This site asks a small binder to solve a mixed chemical problem: satisfy the exposed backbone of a strand and its neighboring loops, cover aromatic and aliphatic side chains, and accommodate the charges around them. The target is a CHAT domain-containing protein from the Parcubacteria group, possibly a single domain of it.

Target sequence: MTTKRIVVTRPNHDLTTRYLSYYAGKFSNEVQQKGHSVTDLKNKRACKKYFESIVRKVKPDLIFLNGHGSSNQVCGQDNVAIVRSDDNAKILQDTVTYALSCQAANELGPESVHQGAKAFVGYNTDFIFYTDRDKQTKPHHDEVAKKFLEPATQVPISLLKGNTVSAACNNSRQAFRKNIRKLITSETSKADTALLSTLYWDMTHLVFSGDAKVKI

The starting design is a 64-residue minibinder: MTIDELVKLYQKGKLSKEQVKFLENLLQASQVSNVEVLFPGAGASTEKFLESLVKIVKKNRKKK

Predicted starting complex, target first:
């Protein structure tokens, strides 16, 4: 087994980032349990200064970005940009990057590959999820959010297991599809209908730029 | 196409039936169930977006 080097950014400053940080933290634990190296940039450490310093020092195989985003950027703590297509996309060179963020596969993704990233996986529209209002202080108990965030986390999990970028995306899509199937067979409420359409939305907008056959 | 772009096209009547159904389902979930819609965008807040969508859908329902 070749030891992989992973960098994770997981801000936590609002409800959205609380949920993303929980699932990214579970992934960080799995990295360690599998005998790989993870540098987990939490909270205020999820910032441009620490990110750039760590990436230069570690030269990671995989970068897992969590946070708010747009077509040209992914943000860290307090919605301050960590990486932008018009600033520092070159920092992603020689890596596979997954951004669990809105829209970043539109401009940041292709630009990072143009500047030497092996691949960039993300969403070409807004990534949408639902929470259970009663569980928002305890994301680990929220079965509604799990339906979205667990399949989304399958991308880096699959890469860590040695799958290609294209296979990792397909594994995530299959996890979304599994949740769609379960929901169709168990419930038809108005809430379930919205969950179905949103699961399909996220599944069909997961894309990548770069080398489909690359592994971390 | 972002959610903001979908809402703008909805106002112009230029969305497909599938896209209209998607936006209406999103709004319905936020209004009639114990769930909250979130997305990690750098733009306008989810709350302001949903308020905008409520007004647009109500306006279009009265036209029918």
């Amino acid at each position: 087994m070749t030891t992989k080097r992973i960098v994770v950014t997981r801000p936590n400053h609002d409800l959205t980032t609380r949920y993303l940080s929980y699932y990214a933290g579970k992934f960080s634990n799995e990295v360690q349990q599998k005998g790989h190296s993870v540098t987990d940039l939490k909270n205020k450490r999820a910032c441009k200064k620490y990110f750039e310093s760590i990436v230069r020092k570690v030269k990671p195989d995989l970068i897992f970005l969590n946070g708010h985003g747009s077509s040209n950027q992914v943000c860290g703590q307090d919605n301050v940009a960590i990486v932008r297509s018009d600033d520092n996309a070159k920092i992603l060179q020689d890596t596979v990057t997954y951004a669990l963020s809105c829209q970043a596969a539109n401009e940041l993704g292709p630009e990072s590959v143009h500047q030497g990233a092996k691949a960039f996986v993300g969403y070409n529209t807004d990534f949408i999820f639902y929470t259970d209002r009663d569980k928002q202080t305890k994301p680990h108990h929220d079965e509604v959010a799990k339906k979205f965030l667990e399949p989304a986390t399958q991308v880096p999990i699959s890469l860590l297991k040695g799958n290609t970028v294209s296979a990792a995306c397909n594994n995530s899509r299959q996890a979304f599809r599994k949740n769609i199937r379960k929901l169709i067979t168990s419930e038809t409420s108005k809430a379930d209908t919205a969950l179905l359409s949103t699961l399909y939305w996220d599944m069909t907008h997961l894309v990548f730029s770069g080398d489909a056959k690359v592994k971390i | 196409m972002t959610i903001d772009e979908l809402v703008k096209l909805y106002q112009k009547g230029k969305l497909s039936k599938e896209q209209v159904k998607f936006l209406e389902n999103l709004l319905q979930a936020s209004q009639v169930s114990n769930v909250e819609v979130l997305f990690p965008g750098a733009g306008a807040s989810t709350e302001k977006f949903l308020e905008s969508l409520v007004k647009i859908v109500k306006k279009n329902r009265k036209k029918k």

All structures here are predicted, and each swap's effect comes from comparing computed assessments of the interface, with nothing measured. At the start, the binder's first two helices rest against the target around Trp201. Binder residues 35 to 38 form a strand that pairs with the target's Phe129 and Thr131, and the following loop reaches the target's His68 and Cys102. Each round changes the binder, starting from the current lead, the best design up to that point.

Round 1 puts tyrosine in place of Gly41 and arginine in place of Phe49, and scores far above the starting design. The glycine offers only a backbone hydrogen bond to the target's His68. Tyrosine keeps it and lays its ring against the target's Cys102 and Gln103. In the third helix, where phenylalanine has no steady contact, arginine forms a salt bridge with the target's Asp126. Either gain could matter, and both swaps enter the current lead.

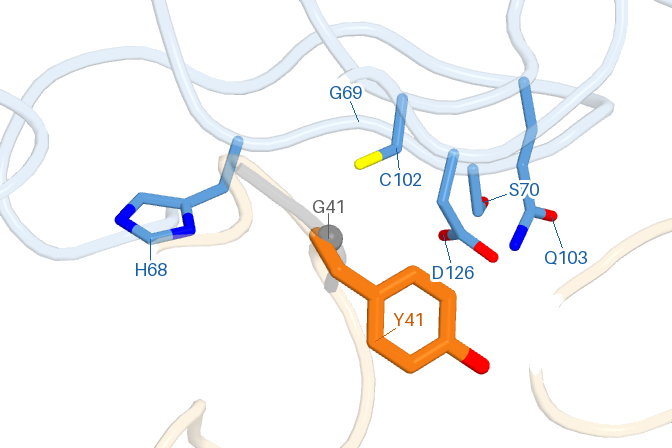
Tyrosine in place of Gly41 near the target's His68, Cys102 and Gln103, with the old side chain gray, the new one orange and target residues blue. These views use one predicted model apiece and draw its polar contacts as dashes; only those that persist from model to model count as bonds in the text.

Glutamate in place of Phe22, with isoleucine in place of Leu38, is computed to be unfavorable in round 2. On the second helix, glutamate still touches the target's Trp201 but loses Ser197, and it brings charge to an aromatic surface. Isoleucine preserves the strand's contacts and adds the target's Thr16, so the glutamate is the likelier cause.

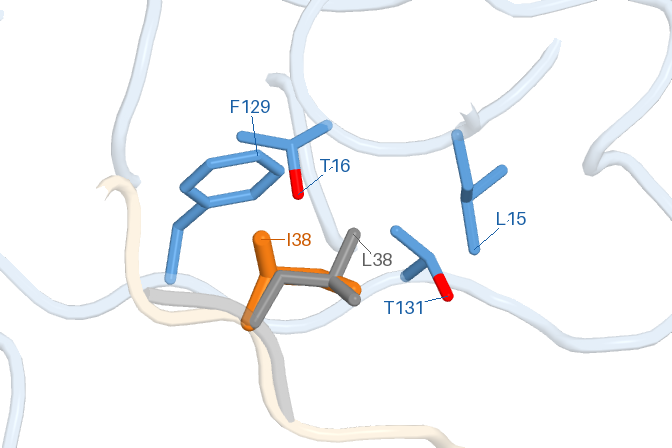
Isoleucine in place of Leu38, with the target's Leu15, Thr16, Phe129 and Thr131.

Round 3, with methionine in place of Leu38 and valine in place of Tyr41, scores below the current lead. Methionine keeps the leucine's partners and also reaches the target's Thr16. The shorter valine touches the target's Cys102 but misses Gln103, and the binder's Arg49 loses its salt bridge. Those losses may explain the drop.

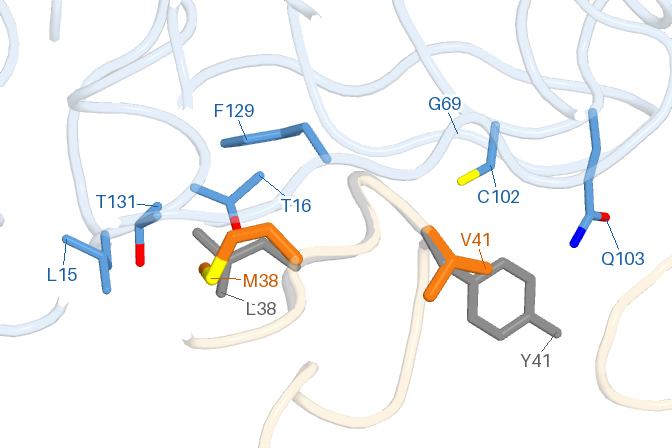
Methionine in place of Leu38 and valine in place of Tyr41, with the target's Leu15, Phe129, Cys102 and Gln103.

Glutamine in place of Glu36 leaves the prediction about level in round 4. This strand residue trades its salt bridge with the target's Arg133 for a hydrogen bond, while still bonding to Gln136 and the Thr131 backbone. The charge appears dispensable, and the current lead stays.

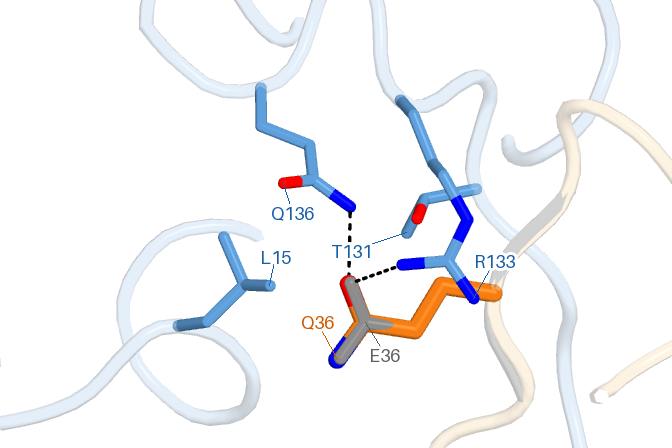
Glutamine in place of Glu36, with the target's Thr131, Arg133 and Gln136.

Round 5 combines arginine in place of Asn34 with alanine in place of Leu38, for little computed change. Arginine gives up the loop's hydrogen bonds to the target's Asp132 and Asp134. Alanine loses side-chain contact with the target's Leu15 and Thr131 but touches Thr16 and Phe129. Both keep their backbone pairing, which may matter more than these side chains, unless the two effects cancel.

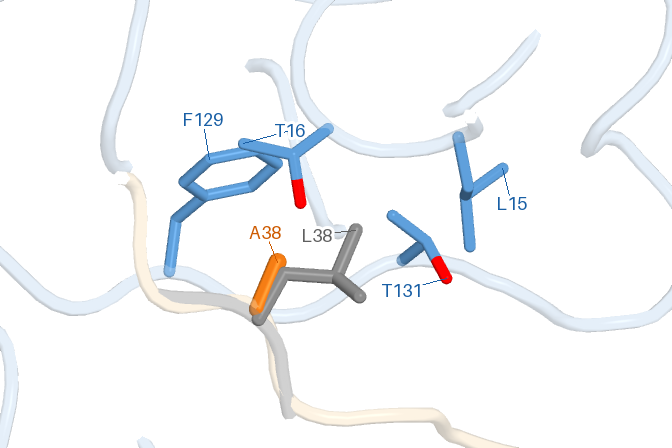
Alanine in place of Leu38, with the target's Leu15, Thr16, Phe129 and Thr131.

Asparagine in place of both Glu36 and Tyr41 is computed to be unfavorable in round 6. Asn36 hydrogen-bonds much as the tolerated glutamine does. Asn41 loses the target's Gln103 and bonds to Asp126, while the binder's Arg49 lets go of that same aspartate. Suspicion therefore falls mainly on position 41.

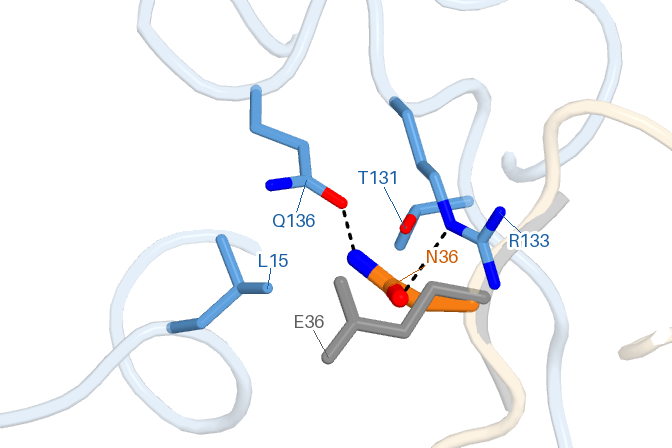
Asparagine in place of Glu36, with the target's Thr131, Arg133 and Gln136.

In round 7, aspartate in place of Leu26 and lysine in place of Pro40 score far below the current lead. The complex can no longer be placed reliably, so new contacts are unknown. In the lead, the second helix's Leu26 rests on the target's Ile128. Pro40 nestles among the target's Thr16, Ser101, Cys102 and Phe127, with backbone bonds to Gly69 and Cys102. Burying charge at either spot could be costly, and losing proline also loosens the loop.

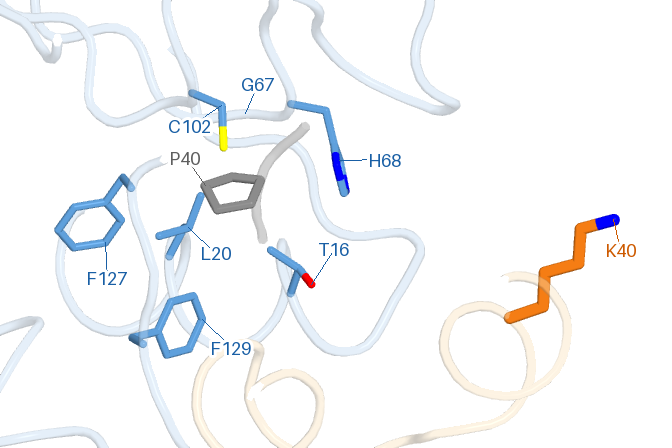
Lysine in place of Pro40, overlaid on the earlier design's pose, with the target's Thr16, His68, Cys102 and Phe127.

Round 8 brings tyrosine in place of Leu26 and glutamine in place of Glu36, and is computed to be strongly unfavorable. The glutamine is harmless alone in round 4 and keeps its partners here, which points to the tyrosine. It still touches the target's Ile128, but the binder's Ile3 loses the target's Trp201. The larger ring may disturb how the helices sit.

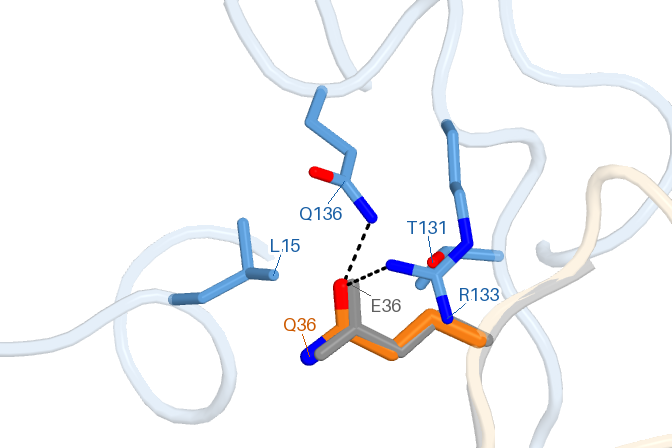
Glutamine in place of Glu36, beside the target's Leu15, Thr131, Arg133 and Gln136.

With tyrosine in place of Phe39 and methionine in place of Tyr41, round 9 scores below the current lead. In the loop, Tyr39 adds the target's Cys102 and Asp126 to the existing Ile128 contact. Methionine keeps the target's Cys102 but misses Gln103, and the binder's Val35 slips off the target's Val144. The added contacts evidently do not compensate, though neither swap is isolated.

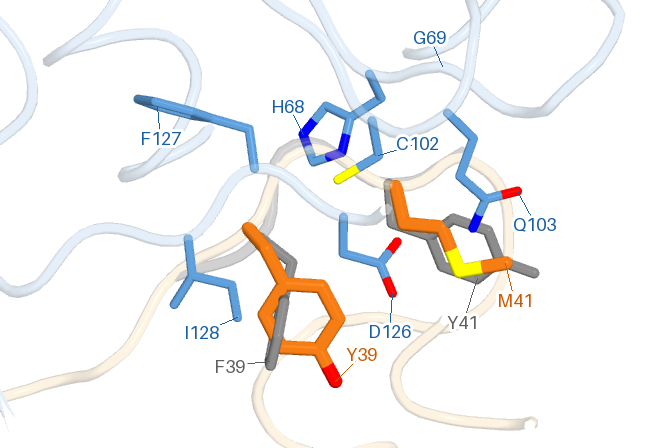
Tyrosine in place of Phe39 and methionine in place of Tyr41, with the target's Cys102, Gln103, Asp126 and Ile128.

Round 10 tries proline in place of Lys17 and glutamate in place of Lys64, and is computed to be neutral. These positions, early in the second helix and at the chain's end, have no steady target contact before or after.

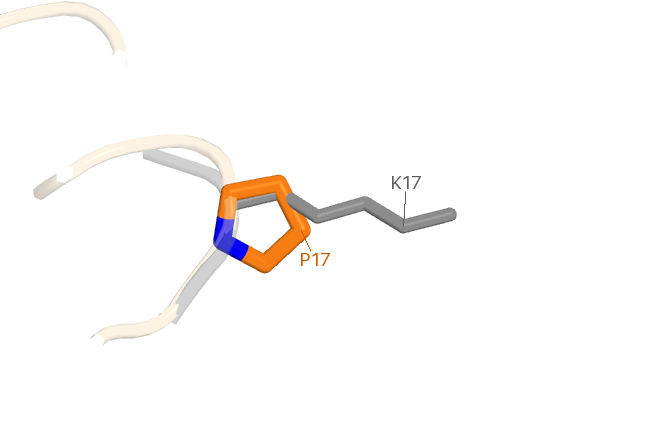
Proline in place of Lys17, with no target residue close enough to draw.

Glycine in place of Ser33 and lysine in place of Asn34 are computed to be favorable in round 11. Serine only grazes the target's Arg133, whereas glycine makes a backbone hydrogen bond to it, as the binder's Ser30 loses its own. Lysine keeps the backbone pairing with the target's Arg133 but drops the bonds to Asp132 and Asp134. Glycine's flexibility may help this loop settle, and a positive charge may suit the nearby aspartates, although no salt bridge appears. Both swaps join the current lead.

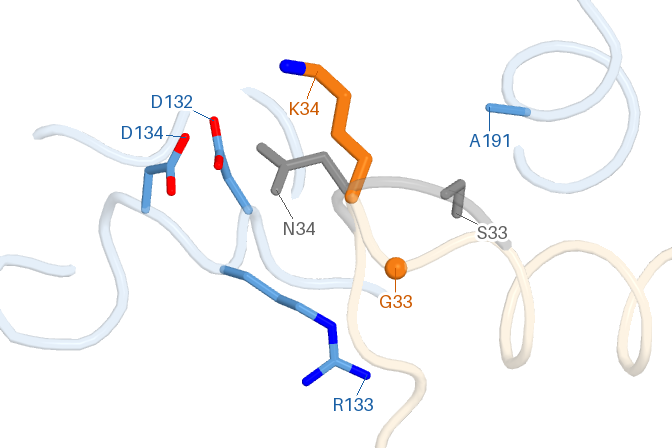
Glycine in place of Ser33 and lysine in place of Asn34, with the target's Asp132, Arg133 and Asp134.

Round 12, serine in place of Leu26 with leucine in place of Tyr41, scores far below the current lead. Serine exchanges nonpolar contact with the target's Ile128 for a hydrogen bond to Tyr130, and Leu41 misses the target's Gln103. The binder's Ile3, Asn25 and Ala29 also lose contacts, suggesting that the helices sit less snugly.

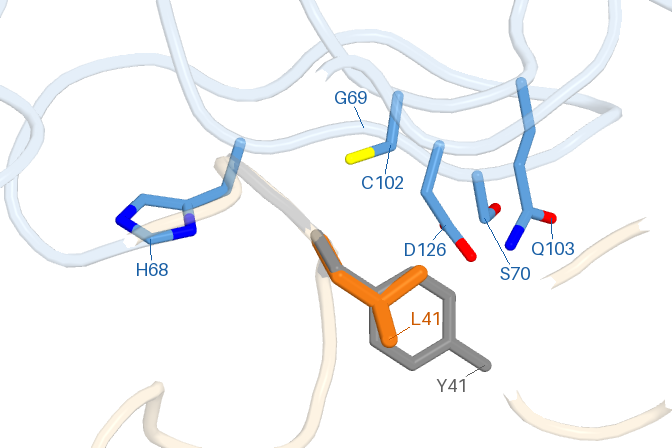
Leucine in place of Tyr41, with the target's His68, Cys102 and Gln103.

Glutamate in place of Phe22, alone in round 13, is computed to be strongly unfavorable. The ring that covers the target's Ser197 and Trp201 is gone, and no dependable binding arrangement emerges. A carboxylate probably suits this surface poorly, though the contacts do not explain why the drop exceeds that of round 2.

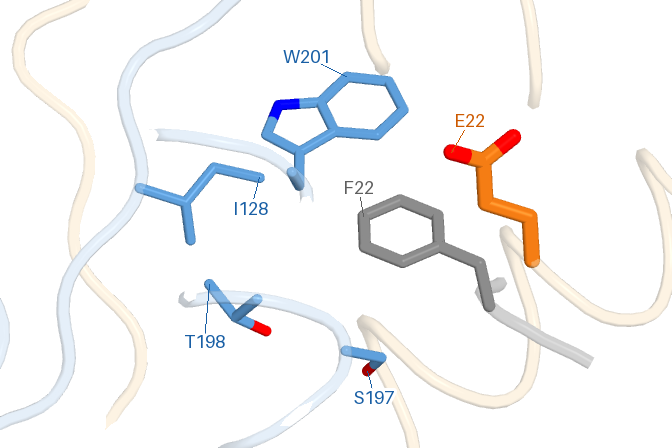
Glutamate in place of Phe22, with the target's Ile128, Ser197, Thr198 and Trp201.

In round 14, alanine in place of Val54 scores above the current lead and is carried forward. Neither residue has steady contact with the target, so the interface offers no explanation. Alanine's greater preference for helices might steady the third helix.

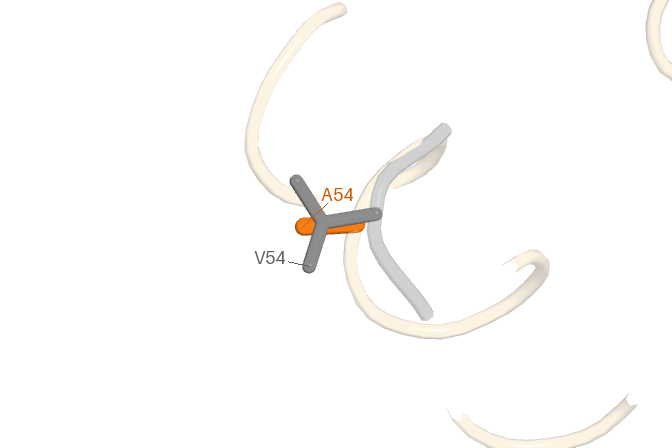
Alanine in place of Val54, with no target residue near enough to show.

Alanine in place of Lys62 makes little computed difference in round 15. This position near the end of the third helix has no lasting target contact in either form.

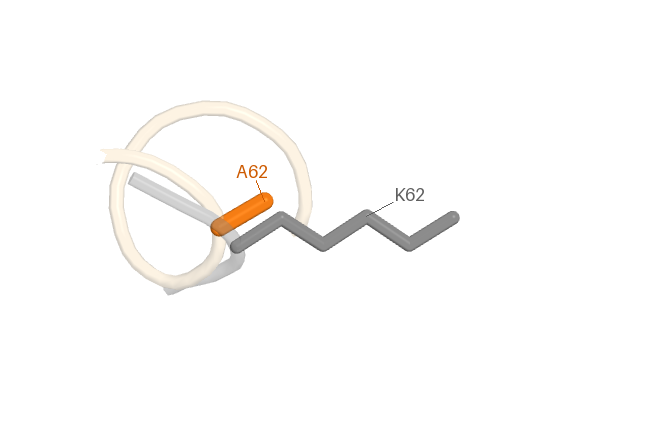
Alanine in place of Lys62, with no target residue in drawing range.

Round 16 puts lysine in place of Val20 and scores about even with the current lead. Neither side chain engages the target from this spot on the second helix, which may be why a charge is tolerated.

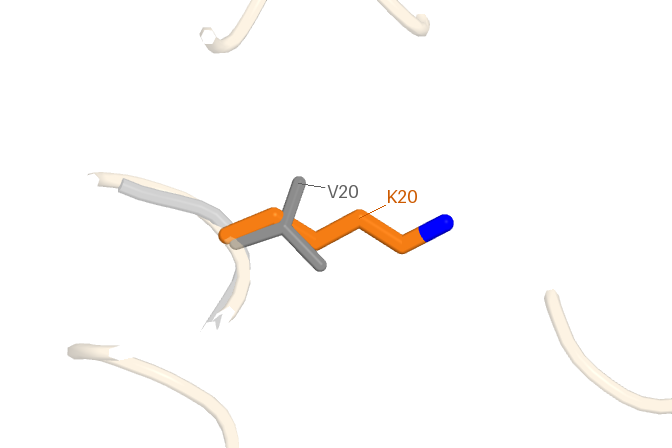
Lysine in place of Val20, with no target residue close enough to draw.

Threonine in place of Ser16, together with alanine in place of Lys62, is computed to be neutral in round 17. Neither the loop position nor the helix position makes steady target contact, and neither swap is kept.

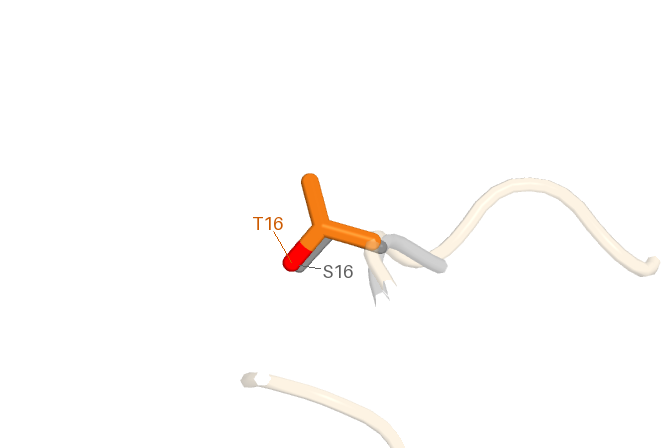
Threonine in place of the binder's Ser16, with no target residue near enough to show.

The best design overall is that of round 14, carrying Gly33, Lys34, Tyr41, Arg49 and Ala54. It scores far above the start, and its interface is predicted with confidence.

Final sequence: MTIDELVKLYQKGKLSKEQVKFLENLLQASQVGKVEVLFPYAGASTEKRLESLAKIVKKNRKKK

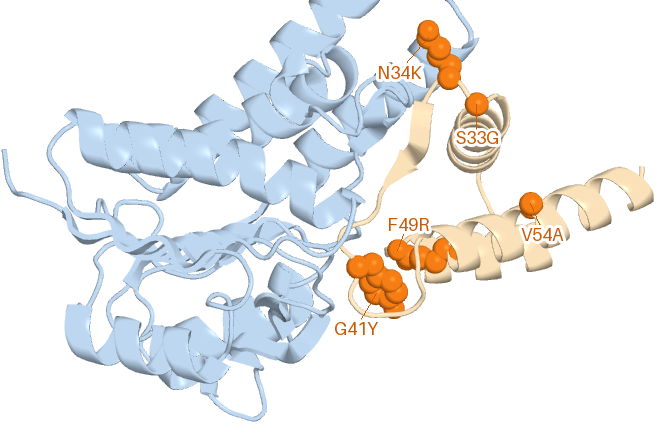
The whole final complex, target pale blue and binder pale orange, with side chains that differ from the start as orange spheres.

For this target, the predictions favor a binder that pairs its backbone with the target's Phe129, Thr131 and Arg133 and covers the nonpolar surfaces alongside. The binder's Phe22 belongs against the target's Trp201, and a medium-sized aliphatic side chain at position 26 against Ile128. In the loop, they favor keeping the binder's Pro40 in its pocket and Tyr41 across the target's Cys102 and Gln103, with binder Arg49 reaching the target's Asp126. Glycine and lysine at binder positions 33 and 34 are favored as a pair, as is alanine at 54 by itself, while 36 accepts a neutral amide and 38 appears to tolerate a small side chain. The clearest things to avoid are an acid at 22 and a bulky aromatic at 26. Polar residues at 26, lysine at 40 and smaller replacements for Tyr41 also accompany poorer predictions, though always alongside another swap.